The target is the uncharacterized Saccharomyces cerevisiae protein YOR238W: MDEKVELILVPCHSIWKSSSHPSDNSVNLGQLPEYWHLAPFQYEGNDHLAFIKHGLTAIKLLLQRFDTATVIFSGSQTKKEAGAISEAQSYYFLFEKLIRYVMSNDNIDVPNFDNELRLLLKEVKNLLSSQNVNVDELFYGGSITTEEFSLDSFDNLIYSIYRFEEVNKKFPQKITIIGFAFKMPRFISCHAKAIDYPQSNITYIGIDPKPANYNQTQLSKYYDDLVQMEDKNALSLFSSDWYATKDRLLTKKRSRNPFNRTAPYAQNIFCKENGKRIEGIEDDEEYFETKIKCKMPWSSPRQ

The starting binder is a nanobody (VHH): QLQLVESGGGLVQAGGSLRLSCTASGSDYAMGWFRQGPGKEREFVASISWSGGSTYYADSVKGRFTISRDNAKNTLYLQMNSLKSEDTAVYYCAAGEWYSDMSYDYWGKGTRVTVSS

The two are predicted to dock like this:
Amino acid sequence: MDEKVELILVPCHSIWKSSSHPSDNSVNLGQLPEYWHLAPFQYEGNDHLAFIKHGLTAIKLLLQRFDTATVIFSGSQTKKEAGAISEAQSYYFLFEKLIRYVMSNDNIDVPNFDNELRLLLKEVKNLLSSQNVNVDELFYGGSITTEEFSLDSFDNLIYSIYRFEEVNKKFPQKITIIGFAFKMPRFISCHAKAIDYPQSNITYIGIDPKPANYNQTQLSKYYDDLVQMEDKNALSLFSSDWYATKDRLLTKKRSRNPFNRTAPYAQNIFCKENGKRIEGIEDDEEYFETKIKCKMPWSSPRQ
Amino acid sequence: QLQLVESGGGLVQAGGSLRLSCTASGSDYAMGWFRQGPGKEREFVASISWSGGSTYYADSVKGRFTISRDNAKNTLYLQMNSLKSEDTAVYYCAAGEWYSDMSYDYWGKGTRVTVSS
Repeated sequence: MDEKVELILVPCHSIWKSSSHPSDNSVNLGQLPEYWHLAPFQYEGNDHLAFIKHGLTAIKLLLQRFDTATVIFSGSQTKKEAGAISEAQSYYFLFEKLIRYVMSNDNIDVPNFDNELRLLLKEVKNLLSSQNVNVDELFYGGSITTEEFSLDSFDNLIYSIYRFEEVNKKFPQKITIIGFAFKMPRFISCHAKAIDYPQSNITYIGIDPKPANYNQTQLSKYYDDLVQMEDKNALSLFSSDWYATKDRLLTKKRSRNPFNRTAPYAQNIFCKENGKRIEGIEDDEEYFETKIKCKMPWSSPRQ
Repeated sequence: QLQLVESGGGLVQAGGSLRLSCTASGSDYAMGWFRQGPGKEREFVASISWSGGSTYYADSVKGRFTISRDNAKNTLYLQMNSLKSEDTAVYYCAAGEWYSDMSYDYWGKGTRVTVSS
């Protein structure tokens, strides 16, 4: 058995609509915004193309590290209108479809992919071909899986660590997160620190949304607004509520669970014995010092 | 939770105009309009940033529709001009917390727009 030591984590941000079919006889590979359950803010930046870039980057890294890495798509059943399908499962379905498509077609010039995505897809196809990859083994052999209970970015990290242990029977020694570049500070400076994960063992690969046909002034404004809203709606909140157990972050988390999912990770210290989440941590620094620091399976040894 | 109430739908002749409104209980959301025509899937119409500084439109409505918001009144607007029969649909207001890990959580009940020839 291969010794899996690296978690390649892809936090998910939407649900792909597998049943949507183009009227022009093309194939749904997630390339159009209408193939996704997108929020109003996800149209301007073509966020759906970034979702595809995140997943393809994860698969590229997996192909380069096949014996030692596991890819986990992470996201729950967060959309009432999508039904009982998770973000993670929809990504899994999309990327299996996309990989089988590139293996079955010589021409992989997908309409509406931007230039960066086209180059990434070609690179992934070349790796698949040069390594004679069995696509059934890639997707059904345990190298790619889902984490389907996360309700925020803190959950994306901690639940995927426990999911990795569930699948591989050991905690990850290295984590690579592939997501939006503007979200890196919340993952690295908040979440990883809050769970005592060693900073030298975690890497963030950022790929931001990219508005089409914007001049430099429009791009600068877009990214300034993006960073401002990240700070207002997430980073500053997590800085004062490390575990998302109170106030605004807890309310947001509760609203993302319309299908009442409960995470099954028995060793997760952030869940009670009945599977319910810990809520109402009043002093996060005290909680960290008494419950977390140097006490997690992944913590650095005490000095 | 956030409540969204649409108004302003009705019957209008082709070439005419309507203005839709959506009142929200908060202003920290990116907001947009979606529509669902007879026998069709729900489709995106327009969105606007929380500050009102950035707008985005579906190709089918560019130049005819204008999205705007009044944060003092927590109200989103869609000015629809040069209406066509293809614009006949139930129009929904939607809101999402900007990059809070979910794409959106809130929908209104919709307001019907019928464009007659």

Both chains are numbered sequentially, without an antibody scheme. All structures and changes in binding described here are predicted by computation, not measured.

The site is largely helical. Target P40, F41, Y43 and M229 offer nonpolar surface, flanked by acidic E44 and D225 and basic K79, R186, R248, K252 and R256. Binder F34, F44, S47 and Y56 lie against target residues 40 to 44, while the binder's third hypervariable loop, CDR3, crosses the site with residues 97 to 104. Each variant is compared with its parent sequence, the best design so far.

Against the starting sequence, D28→Q with W98→E is predicted to be about equivalent. Binder position 28 trades a salt bridge to target K232 for packing and a backbone hydrogen bond. In CDR3, glutamate keeps the tryptophan's contacts with target F41 and M229 and its backbone hydrogen bond to N233, which suggests that the indole ring is dispensable. Neither substitution is kept.

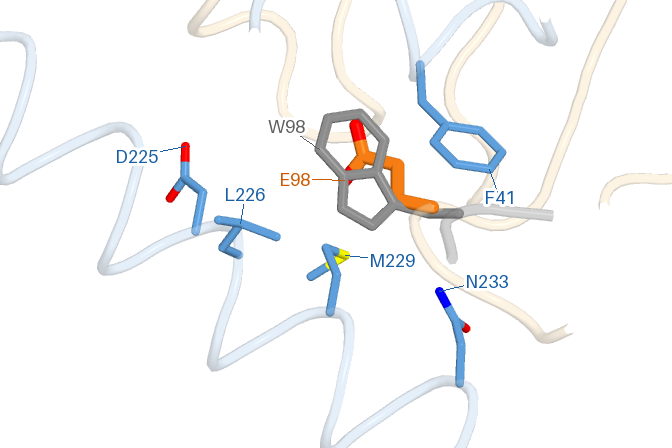
W98→E, with the old side chain gray, the new one orange, and target F41, D225, L226, M229 and N233 blue. These views use one predicted model apiece and draw its polar contacts as dashes; the text follows the consensus of the predictions, so the two can differ.

For G26→R with M102→L, the prediction is reduced binding. Binder G26 has no stable contact, whereas arginine places a positive charge near target R248, a plausible source of repulsion. Leucine at 102 leaves target T78 and S255, stays against R256 and reaches L151. The two effects cannot be separated here, and the parent sequence stands.

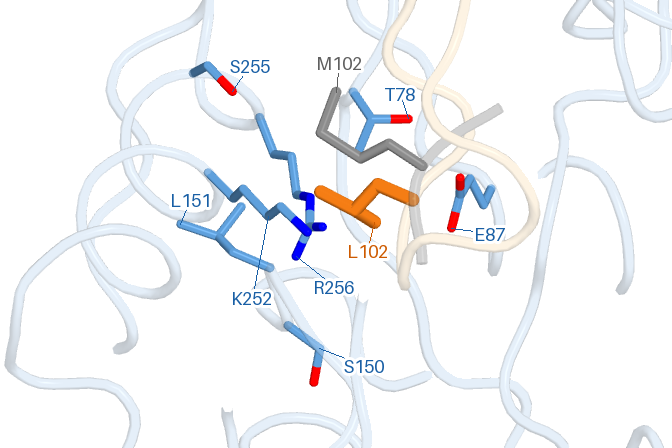
M102→L among target T78, L151, S255 and R256.

The predicted change in binding for M102→L with Y104→E is an increase. Leucine now rests on target K252. Position 104 gives up its packing on target L38, A39 and P40 and its backbone hydrogen bond to K79, and only grazes S255 and R256. Meanwhile binder W98 gains target Y222 and L226, and binder E97 forms a salt bridge with target R248. The benefit may therefore come from a shift in how the whole binder sits. Both substitutions are carried forward.

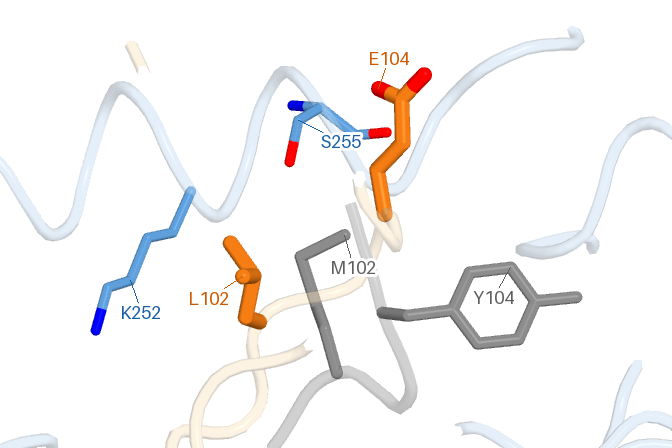
M102→L and Y104→E near target K252 and S255, with the old binder superimposed on the new pose.

A binder with S54→Q and E104→Y is expected to be on par with the parent sequence. Position 54, in the second hypervariable loop, exchanges a hydrogen bond to target E44 for packing on Y214. Tyrosine at 104 lies along target K252, S255 and R256 instead of returning to its original site. Gains and losses may cancel, and the pair is not adopted.

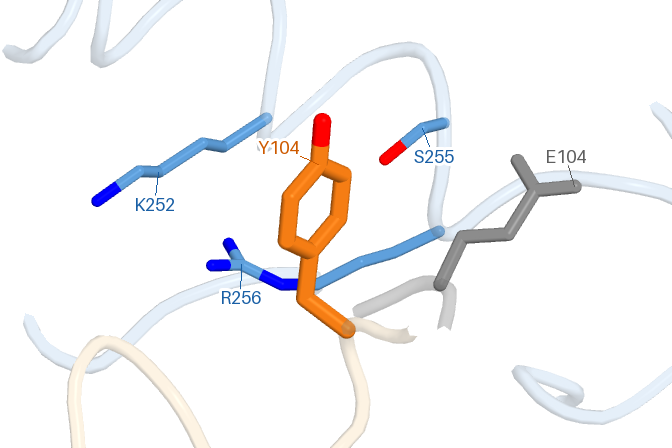
E104→Y beside target K252, S255 and R256.

In the variant with A30→V and E104→Y, predicted recognition of the target is poorer. Valine extends the alanine's contact with target F41 to P40, and tyrosine rests on target S255. Added contact does not explain a decline, though a branched side chain may fit awkwardly so close to F41. The parent sequence is retained.

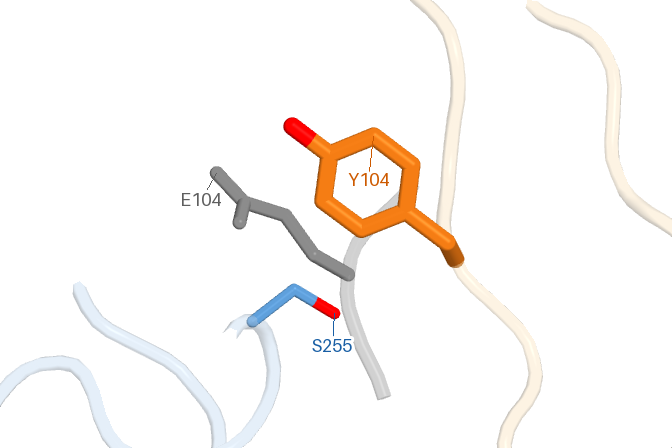
E104→Y next to target S255.

Relative to the parent sequence, L102→F with E104→Y is predicted to be slightly worse. Phenylalanine keeps target K252 and adds D152, L249 and R256, while tyrosine again meets S255. However, binder W98 loses target Y222 and L226, so accommodating the rings may cost packing elsewhere in CDR3. Both substitutions are dropped.

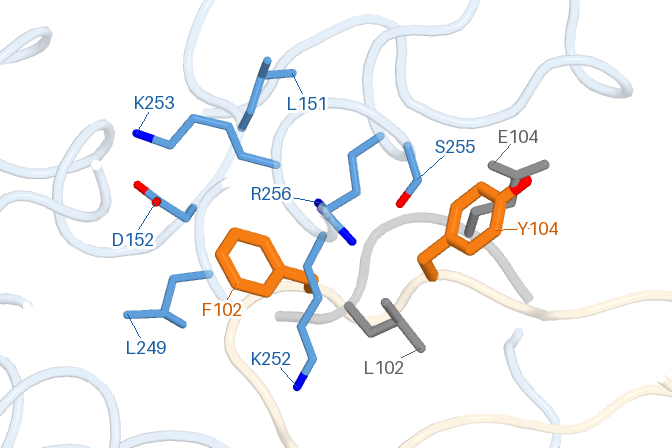
L102→F and E104→Y among target D152, L249, K252, S255 and R256.

For G96→S, W98→P and L102→T together, the prediction is enhanced binding. Serine packs against target F41, which glycine only brushed, and position 102 moves from target K252 to the same ring. Proline gives up the tryptophan's contacts with target Y222, D225 and L226 but preserves F41, M229 and the backbone hydrogen bond to N233. Compact residues may let CDR3 close around F41, with proline limiting its flexibility, although no single substitution can be credited. All three enter the parent sequence.

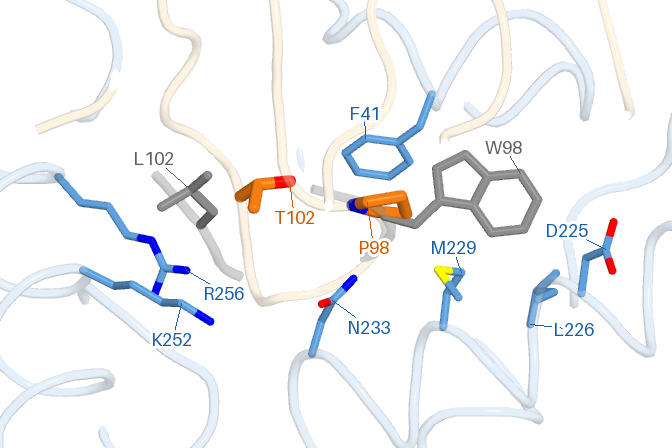
W98→P and L102→T with target F41, M229, N233 and K252.

The computed change in binding for S100→Q is negligible. Serine at this CDR3 position only skims target N233 and K252, and the longer glutamine is just as loosely placed among target F41, K183, K252 and R256. Its extra reach finds no firm partner, and serine stays.

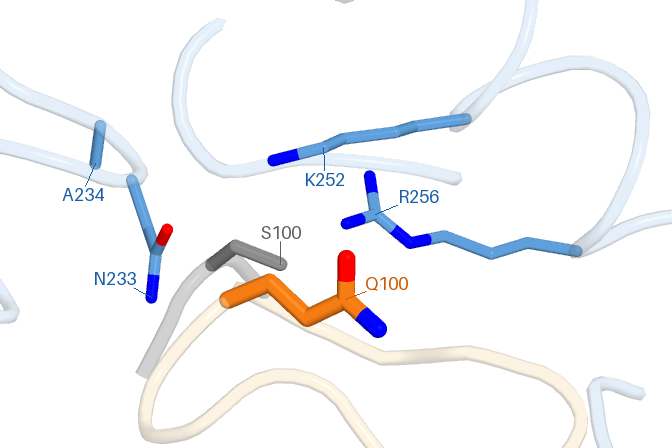
S100→Q near target N233, A234, K252 and R256.

With A30→M, the nanobody is expected to bind less well than the parent sequence. Both side chains contact target F41, but the surrounding hydrogen bonds rearrange: target E44 passes from binder S54 to Y56, and target R256 from the backbone of binder D101 to S100. Together with the valine variant, this suggests that bulk at position 30 disturbs the fit. Alanine is kept.

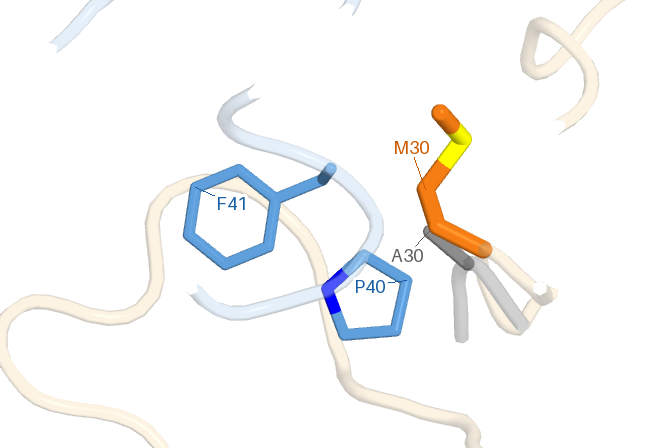
A30→M beside target P40 and F41.

In the S47→Y variant, modelled recognition is poorer than in the parent sequence. Serine at this framework position touches only target P40, whereas tyrosine covers P40, F41 and E44 and hydrogen bonds to E44. Binder Y56, however, loses its packing on that glutamate, and binder D101 loses its backbone hydrogen bond to target R256. The ring seems to make its contacts at the expense of existing ones, and the variant is set aside.

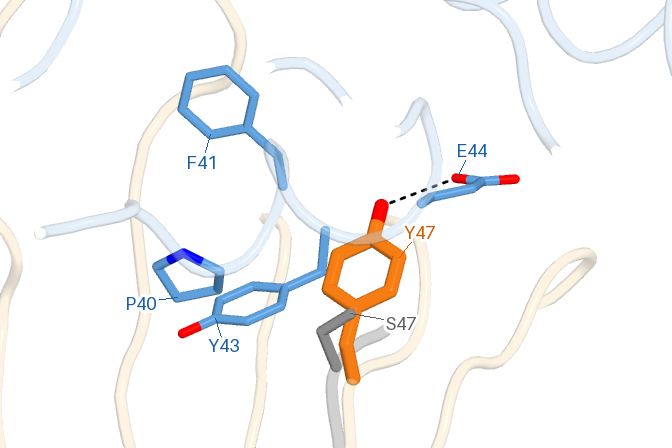
S47→Y with target P40, F41, Y43 and E44.

Against the same parent sequence, S47→Y with S54→R is predicted to be slightly better. Tyrosine again covers target P40, F41 and E44. Arginine replaces the serine's hydrogen bond to target E44 with salt bridges to both E44 and D225, and also lies against Y222. Since tyrosine alone is unfavorable, the recovery can be assigned to arginine, probably because its long, positive side chain spans two acidic groups. Arginine without the tyrosine is untested, and both are carried forward.

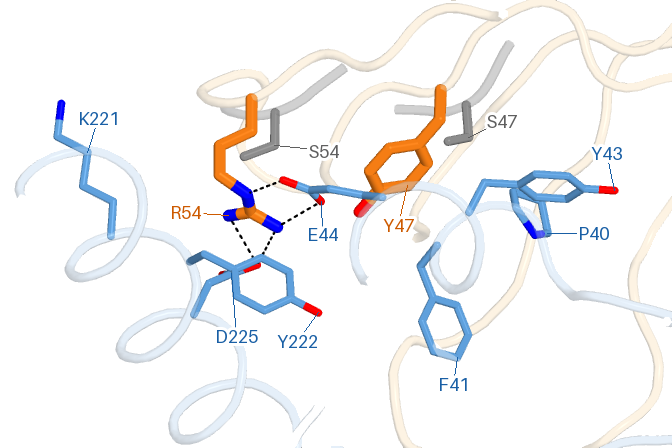
S54→R and S47→Y among target P40, F41, E44, Y222 and D225.

For S100→A, S103→D and E104→L, the prediction is essentially unchanged binding. Alanine loses a hydrogen bond to target K252 but packs there and on N233, and its backbone bonds to R256. Leucine settles against target S255. Aspartate keeps the backbone hydrogen bond to target K79 and adds contacts with H13 and Q42, but brings its negative charge near target E87, which may offset the gains. The parent sequence remains.

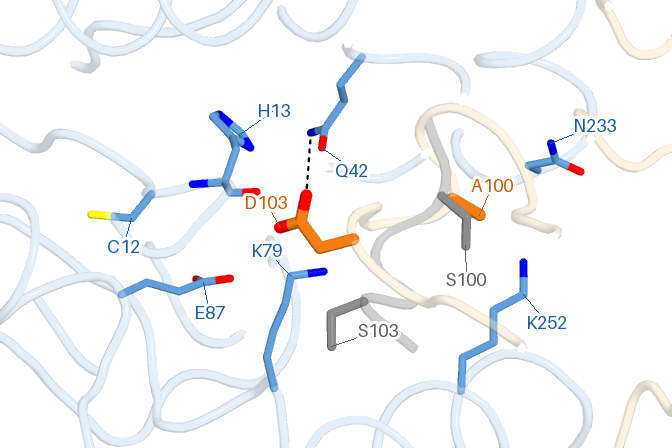
S103→D and S100→A with target H13, Q42, K79, E87, N233 and K252.

The predicted change in binding for S103→D, E104→Y and Y106→V is a slight decrease. Here position 103 loses its backbone hydrogen bond to target K79 and makes only glancing contacts. Tyrosine meets target S255, and position 106 has no lasting contact before or after. Binder D105 also approaches target E81, another acid. The lost bond and this repulsion are possible causes, and the variant is not kept.

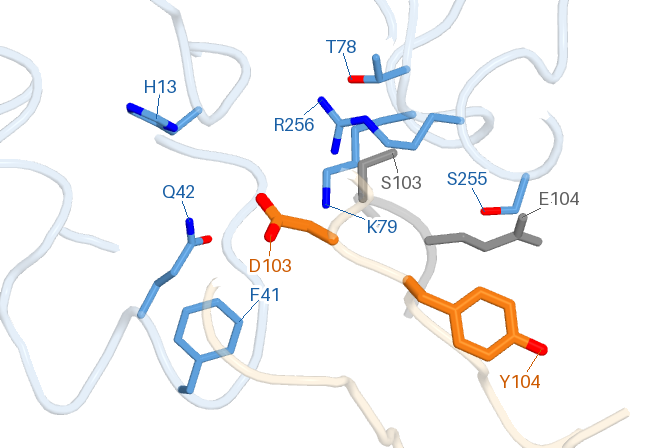
S103→D and E104→Y near target H13, Q42, K79, S255 and R256.

A binder with S96→A is expected to match the parent sequence. Either residue packs against target F41, so a small side chain appears sufficient with or without the hydroxyl. Serine is retained.

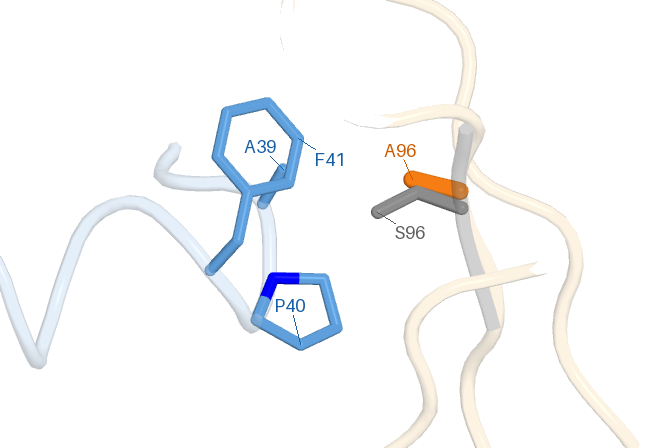
S96→A beside target A39, P40 and F41.

In the E104→Y variant, predicted recognition about equals that of the parent sequence. Glutamate scarcely reaches target S255, while tyrosine lies on K252 and R256. In exchange, binder E97 loses its salt bridge to target R248, and binder S96 loses target F41. The substitution is not adopted. Its neutrality alone hints that its companions cause the earlier declines, although some of those variants have a different parent sequence.

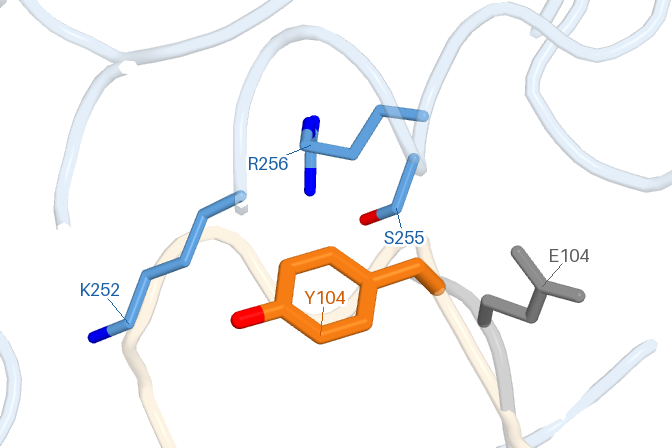
E104→Y with target K252, S255 and R256.

Compared with the parent sequence, S100→A with E104→L is predicted to be slightly better. Position 100 exchanges its hydrogen bond to target K252 for a backbone bond to K183, and leucine packs against target S255, which glutamate hardly touched. Between them, binder T102 gains target T78 and a backbone hydrogen bond to R256, suggesting a better seated loop. Both substitutions are kept. The same pair gives no gain when S103→D is included, so that aspartate appears to carry a small cost.

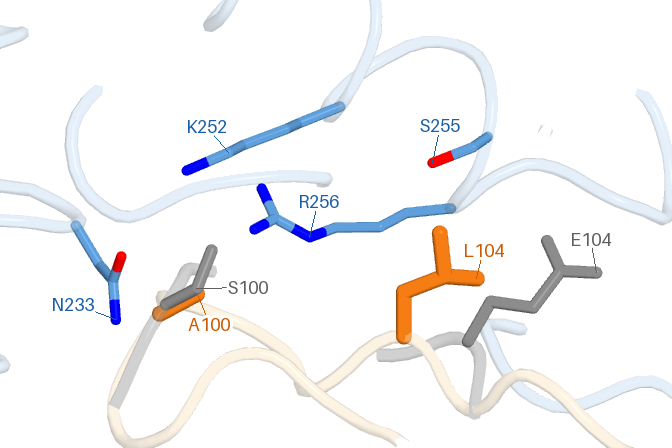
S100→A and E104→L among target N233, K252, S255 and R256.

The best design overall is: QLQLVESGGGLVQAGGSLRLSCTASGSDYAMGWFRQGPGKEREFVAYISWSGGRTYYADSVKGRFTISRDNAKNTLYLQMNSLKSEDTAVYYCAASEPYADTSLDYWGKGTRVTVSS

It carries S47→Y, S54→R, G96→S, W98→P, S100→A, M102→T and Y104→L. It is predicted to bind far better than the starting nanobody, and its interface is modelled with confidence.

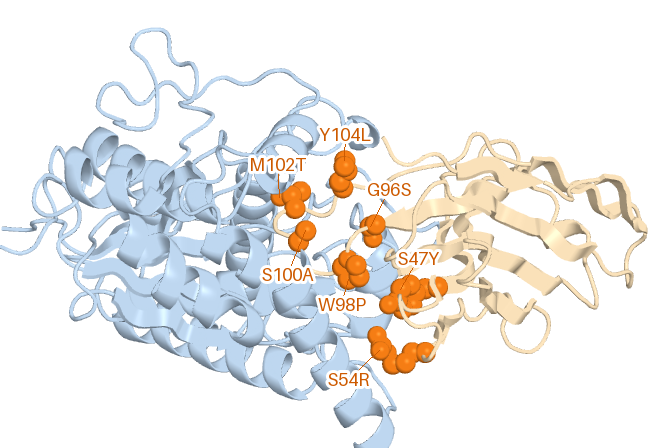
The final complex, with the target pale blue, the binder pale orange and side chains that differ from the start as orange spheres.

The predictions favor a binder that surrounds target P40, F41 and Y43 with aromatic residues and a compact CDR3. Binder F34, F44, Y56 and Y99 supply rings, while serine or alanine at 96 and proline at 98 fit against target F41. Arginine at binder 54 pairs with target E44 and D225, and tyrosine at 47 is favored only in its company. Toward the basic side of the site, the preferred binder combination is A100, T102, S103 and L104, with the first three hydrogen bonding through their backbones. Binder E97 forms salt bridges to target R248 and K252, and binder D101 to target R186 and R256, so acids appear to suit both positions, though neither is varied.

The predictions disfavor side chains larger than alanine at binder 30 and, mildly, aspartate at 103. Arginine at 26 and phenylalanine at 102 are also suspect, though each is seen only in combination. Tyrosine at 104 brings no predicted gain once the binder has shifted. On this surface, matched charges and a close loop fit appear to matter more than added bulk.